Student: An arginine lies among aromatic rings at this site on our target, thymidylate kinase from Campylobacter jejuni subsp. doylei.

The target sequence is: MYVVFEGIDCVGKSTQISLLKEIYKDAIFTLEPGGTELGKHLREILLNKTHPISKRAELLLFLADRAQHFEEILKTNQNKLIISDRSFISGMAYAKDFENDLLFTLNSFALEDFFPQKIIFLKGDENLIQERLSQKELDSIEKRGIEYFLSVQDKLKKVLHFLKEKISIEILTLDAKESKEKLHQQIKEFLQ

The 63-residue minibinder starts as: MSLDYSAKAAREALLELYSEHEEALRNGESEKALELAQIMFRIYKDFSGGDDDDFIYFLYAQQ

Co-folded model of the target and the binder:
Amino acid sequence: MYVVFEGIDCVGKSTQISLLKEIYKDAIFTLEPGGTELGKHLREILLNKTHPISKRAELLLFLADRAQHFEEILKTNQNKLIISDRSFISGMAYAKDFENDLLFTLNSFALEDFFPQKIIFLKGDENLIQERLSQKELDSIEKRGIEYFLSVQDKLKKVLHFLKEKISIEILTLDAKESKEKLHQQIKEFLQ
Amino acid sequence: MSLDYSAKAAREALLELYSEHEEALRNGESEKALELAQIMFRIYKDFSGGDDDDFIYFLYAQQ
């Protein structure tokens, strides 16, 4: 069963994944990008650029990482529980220069149509994100920083809506302000 | 490390550094670009708690 965690930074994905590692000892825990040795080299290129890289070229590098991750991690473990921190869904949401139909086609190719069956989407509201990213009350300029994270969360929601019409997926949407214990229990029930 | 370097200071620093980073790349200033990327990553991690893959996506989303 291929399961993915999606959500912006600061919503607590890593905390929930760590809790699952304590109980699913035989599950495959992976991440994107950079989940393979090739993926680590591609990650280095993207983190430590020494020359301009076009948005088209960056998209193809992300897809190369995804194709290798499929071949080494996803394809070889299809009979196991696979829990991934991010997936092609993040890849689509952050690729704001390209239409969802194109991105879906390219990811369909990279994954050989091996899509996640279950999506755990953690979302936060402005107050939660503000609290976890910075200190208390903020002026309008600091709210523009939070607006970036909210806009990416909206892109994630739009991608999930688009995907529900293209593939068979089950989505658990969770409010990140709930306690880590309550979120953990809801996730465990969803994975049963 | 004052209270006022919070989200506001980190975001403004990241946007300014991103602009300088892109200019350094365009000008072939590879060593400067690498230094700016490392500084941006440290600020991003301190600000957001995000890791390398979160930062890669942040950079990609900037245009």

How are its mutants judged?

Tutor: Each is compared with the reference, the best design so far. All structures and outcomes here are computed predictions, not measurements. Your arginine is target R86, which meets the binder's third helix. Edited residues always belong to the binder.

Student: Y60, in that helix, touches target K55, E58, F62, Y94 and A95, and its backbone hydrogen-bonds to K55. True or false: Y60L strengthens binding.

Tutor: False; predicted binding gets weaker. The mutant cannot be placed reliably, but leucine probably covers less of that partly aromatic surface than a ring does.

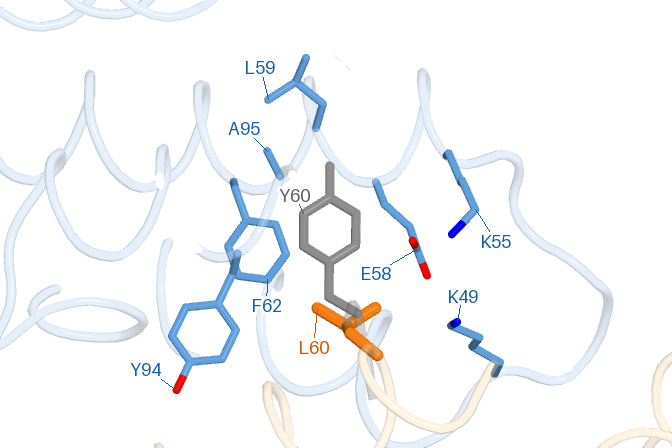
Y60L near target K55, E58, F62, Y94 and A95, with the old side chain gray, the new one orange and target residues blue. Each close-up shows one of several predicted models, with close polar atoms joined by dashes; the discussion ignores those that don't recur across predictions.

Student: Nearby, binder Y57 nestles among target P33, F62, R86, S90, G91 and Y94. Is the Y57S mutant a weaker or stronger partner?

Tutor: Weaker, the predictions suggest. Its placement is also uncertain, though little serine would presumably leave that pocket mostly empty.

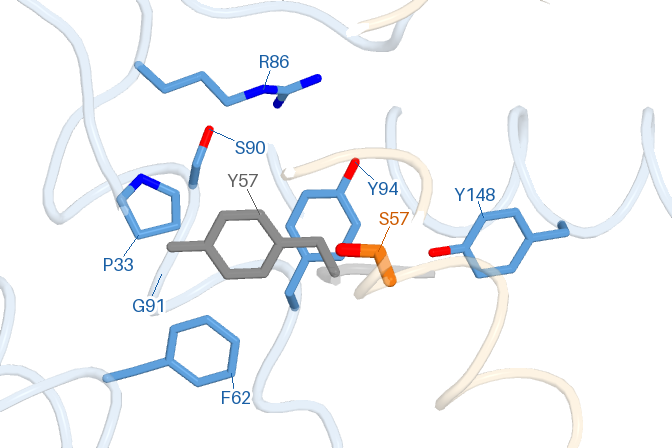
Y57S with target P33, F62, R86, S90, G91 and Y94.

Student: L3, in the binder's opening loop, makes no lasting contact. Would L3P disrupt binding?

Tutor: No, modelled binding looks undisturbed. There is no dependable structure to interpret, but the leucine seemingly has little to lose.

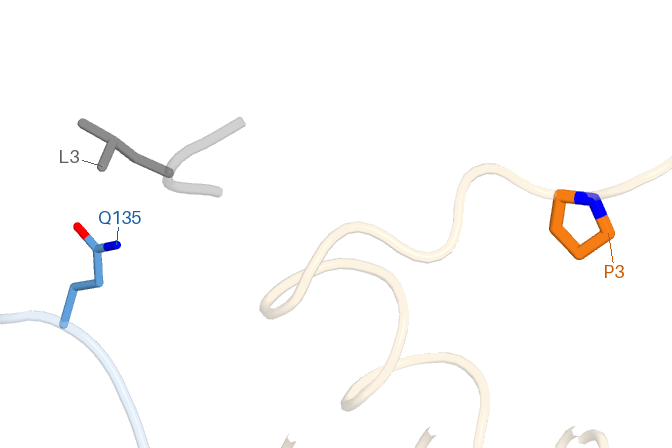
L3P laid onto the reference's pose, with target Q135.

Student: K8, in the same loop, grazes target I141 and E142. In choosing what to keep, should we expect K8R to bind worse?

Tutor: No, it should bind about like the reference. Arginine rests more fully against both residues, with no evident gain, so the starting design stays.

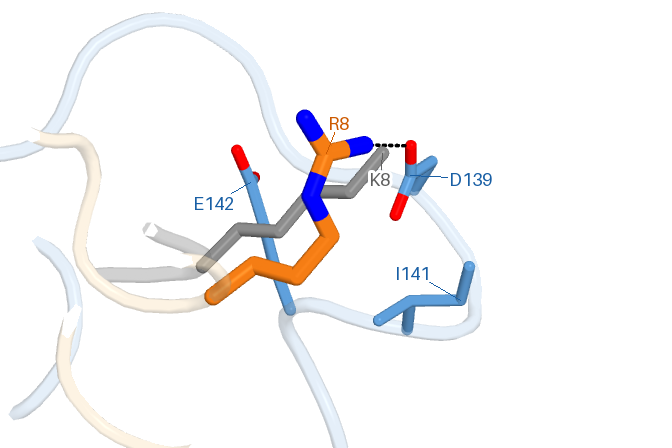
K8R with target D139, I141 and E142.

Student: R11, in the first helix, leans on target R144. If the R11M mutant were made, would it lose grip?

Tutor: No, its predicted grip tightens greatly, and it becomes the reference. Methionine lies against target Y148, while binder F47 gains a backbone hydrogen bond with target S134 and binder Q63 reaches target K55. The edit likely relieves repulsion between two arginines and offers the tyrosine ring a nonpolar partner.

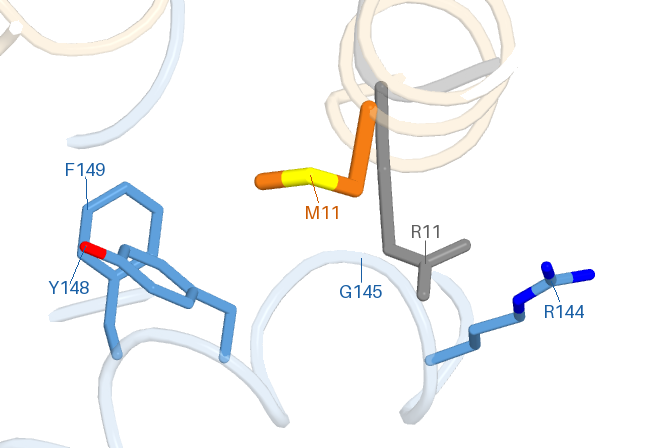
R11M with target R144, G145, Y148 and F149.

Student: Back in the opening loop, D4 only brushes target K136. True or false: D4W strengthens binding.

Tutor: False; computed binding is essentially unchanged. Tryptophan merely skims target S134 and K136, so its large ring probably finds nowhere to bury itself.

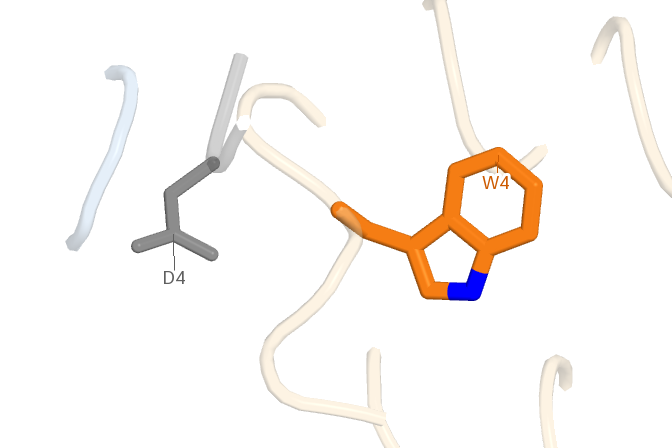
D4W, with the earlier binder laid onto the mutant's pose.

Student: D53, in the third helix, touches target P33 and sits near target D85, another negative charge. Is D53N a weaker or stronger partner?

Tutor: Stronger, by prediction, so it joins R11M in the reference. Asparagine still touches P33 and hydrogen-bonds to target R43 and the backbone of target E32 and P33. The neutral amide plausibly helps by shedding repulsion and donating hydrogen bonds that aspartate cannot.

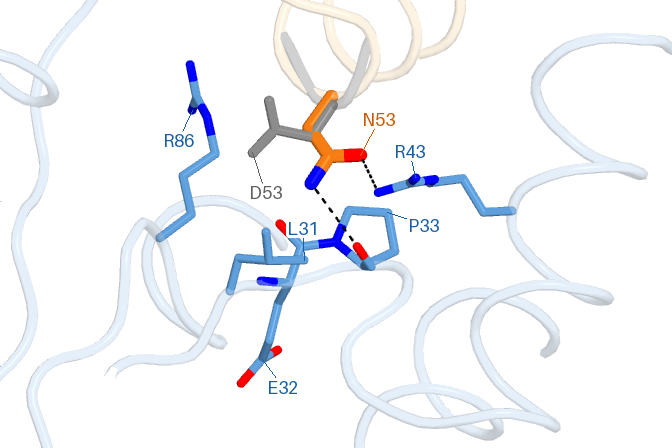
D53N with target L31, E32, P33, R43 and R86.

Student: E12, in the first helix, lightly contacts target I141 and R144. Would E12I disrupt binding?

Tutor: Yes, binding is predicted to suffer. Isoleucine holds no stable contact, and binder M11 and F47 lose touch with target R144 and G145, respectively. Glutamate's attraction to R144 may matter more than its faint contact suggests.

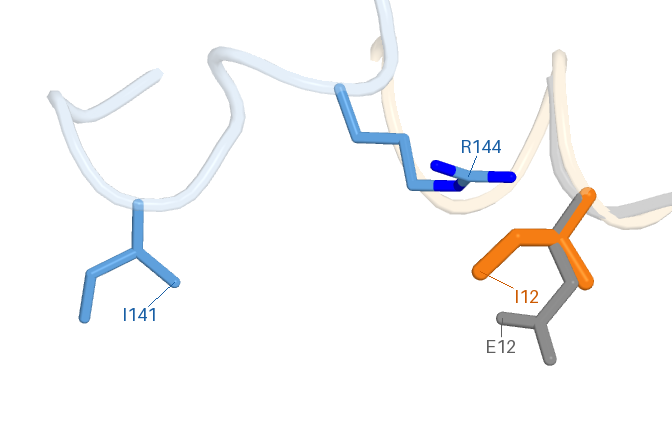
E12I with target I141 and R144.

Student: E12Y replaces that same glutamate beside I141 and R144. Should this mutant bind worse?

Tutor: Yes, it is expected to fall below the reference. Tyrosine scarcely reaches R144, and binder F47 again leaves target G145. Both replacements remove the negative charge, which fits an electrostatic role for E12.

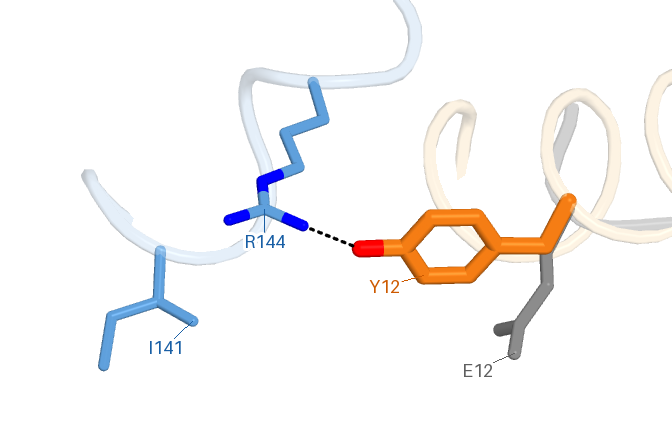
E12Y with target I141 and R144.

Student: F55, in the third helix, rests on target L47. Would the F55H mutant lose grip?

Tutor: Yes, its modelled grip loosens sharply. Histidine still meets L47, but contacts shift elsewhere: binder F41 gains one with that leucine, for example, while binder S30, F47 and S48 each lose one. A smaller, more polar ring probably suits leucine poorly, although the local contacts do not explain so large a drop.

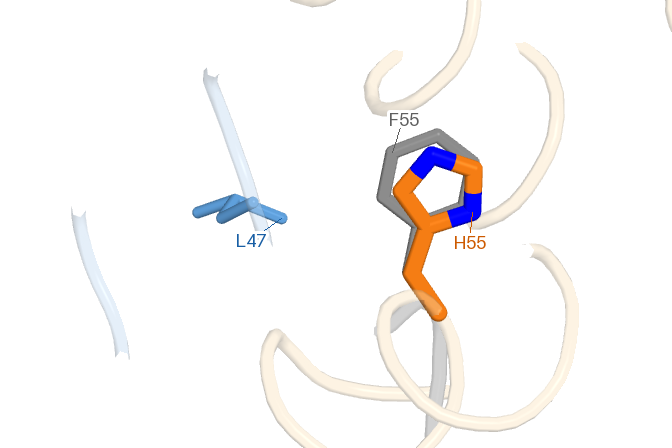
F55H with target L47.

Student: In the current reference, binder Y60 lies against target E58, F62, Y94 and A95. True or false: Y60W strengthens binding.

Tutor: False; predicted binding stays about level. Tryptophan keeps those partners and adds target K55, L59 and F98, while binder Y57 loses target G91. Taken with Y60L, this suggests that an aromatic ring matters here but a larger one adds little.

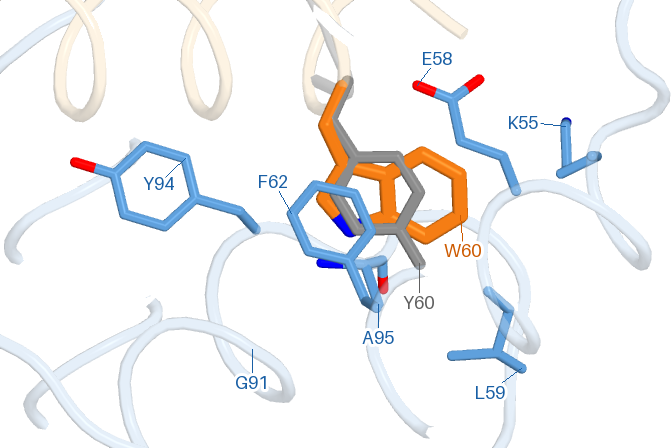
Y60W with target K55, E58, L59, F62, Y94 and A95.

Student: A9, in the loop before the first helix, just reaches target I141 and E142. Is A9G a weaker or stronger partner?

Tutor: Stronger, it appears from the predictions, and the edit is carried forward. Glycine only grazes I141, so contacts do not explain the gain. Perhaps its backbone freedom helps the neighbouring helix settle.

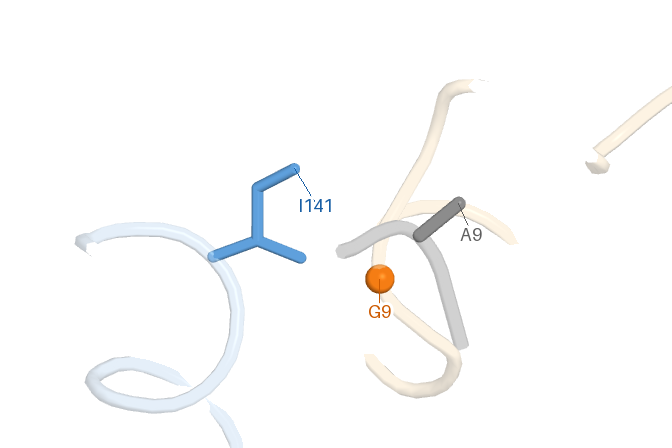
A9G with target I141.

Student: F47, in the second helix, touches target L133 and G145 and shares a backbone hydrogen bond with target S134. Would F47M disrupt binding?

Tutor: No, computed binding looks undisturbed. Methionine gives up those contacts and settles on target F149, so one nonpolar contact may stand in for another.

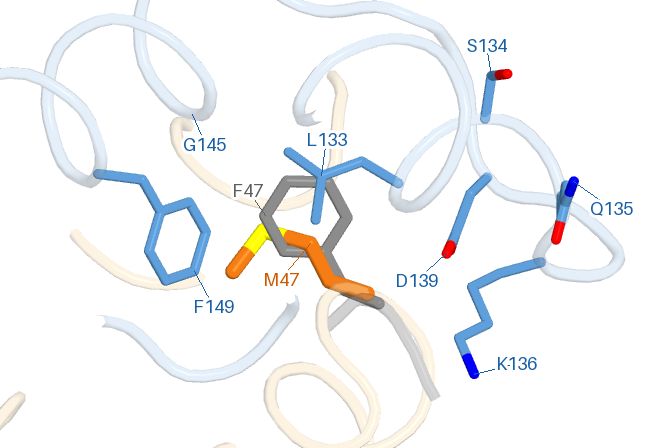
F47M with target L133, S134, G145 and F149.

Student: L34, also in the second helix, contacts target N48 and T50. Before deciding whether to keep L34V, should we expect worse binding?

Tutor: No, expect about the same as the reference. Valine retains only N48, and binder D52 gains a salt bridge with target R43. Leucine's extra reach seems dispensable, but with no gain it stays.

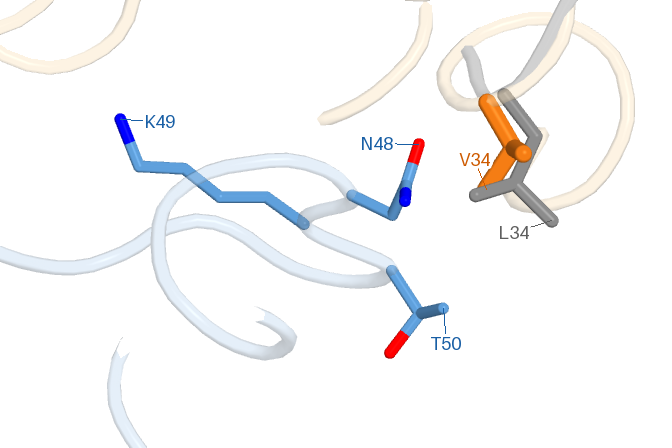
L34V with target N48, K49 and T50.

Student: The reference still has F47 beside target L133, S134 and G145. If F47R were made, would it lose grip?

Tutor: Yes, its grip is predicted to loosen. Arginine makes only glancing contact with target R132, L133 and K136. A positive charge is probably unwelcome near those two basic residues, and it replaces little of the nonpolar packing.

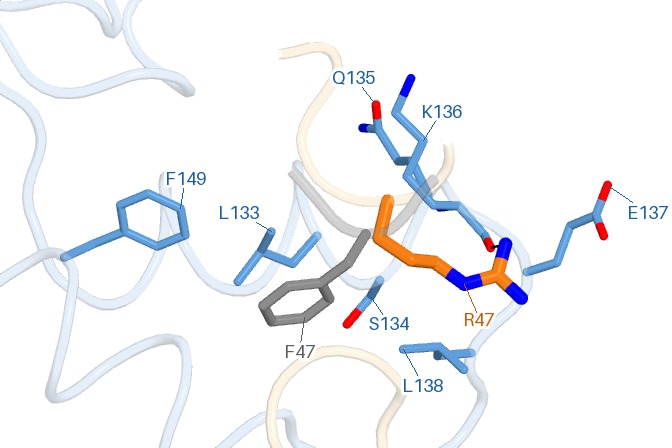
F47R with target L133, S134, K136 and F149.

Student: Take that phenylalanine again, with the same contacts. True or false: F47L strengthens binding.

Tutor: False; modelled binding is essentially unchanged. Leucine keeps target L133 and the backbone bond to S134. With methionine also tolerated, the position seems to need a nonpolar side chain, with or without a ring.

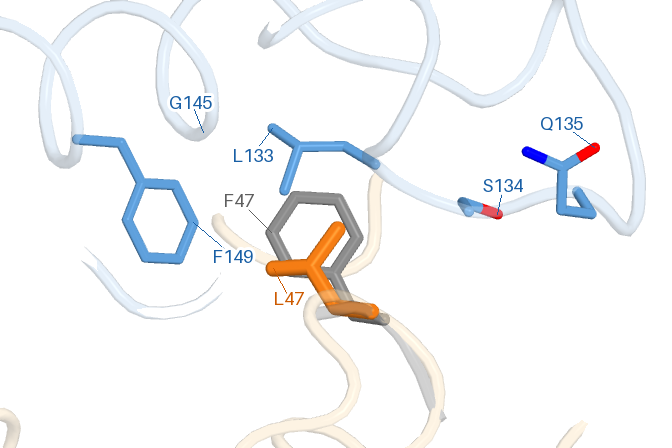
F47L with target L133, S134, G145 and F149.

Student: D51, in the loop before the third helix, lies near the like charge of target D85. Is D51G a weaker or stronger partner?

Tutor: Apparently neither, going by the predictions. Glycine has no persistent contact, and any repulsion it removes is presumably mild.

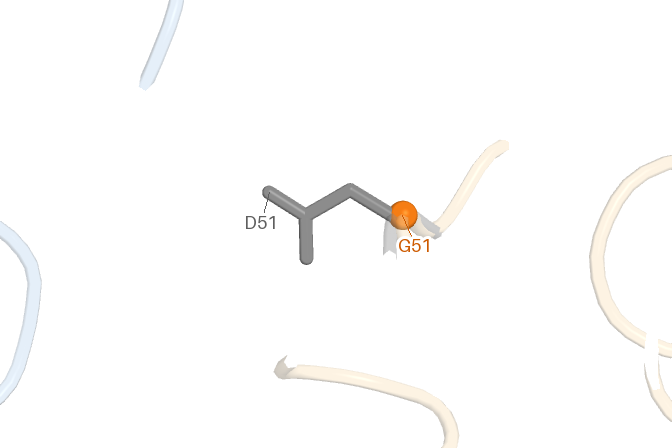
Close-up of the binder's D51G edit.

Student: Which design comes out best overall?

Tutor: The one carrying A9G, R11M and D53N. It is predicted to bind far better than the start, and its interface is modelled with confidence.

Its sequence is: MSLDYSAKGAMEALLELYSEHEEALRNGESEKALELAQIMFRIYKDFSGGDDNDFIYFLYAQQ

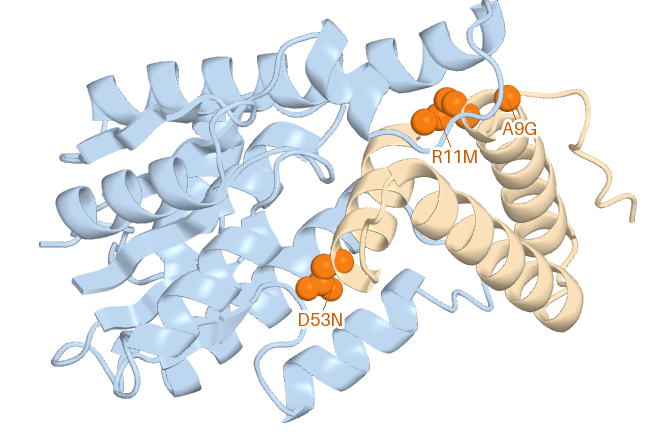
The final complex, with the target pale blue, the binder pale orange and side chains that differ from the start as orange spheres.

Student: What does this target want from a binder?

Tutor: The predictions favor an aromatic third helix: F55 against target L47, Y57 in the pocket by target F62, R86 and Y94, and tyrosine or tryptophan at binder position 60. Around that core, they favor a neutral amide at 53 facing the target backbone, methionine at 11 against target Y148, glutamate at 12 near target R144, and a nonpolar side chain at binder position 47. Glycine at 9 is also preferred, for unclear reasons.

They argue against smaller or more polar replacements for those three rings, against losing the charge of binder E12, and against arginine at binder positions 11 or 47, where the target is already positive. Extra bulk at binder positions 4, 8 or 60 brings no predicted gain, even where it touches more of the target.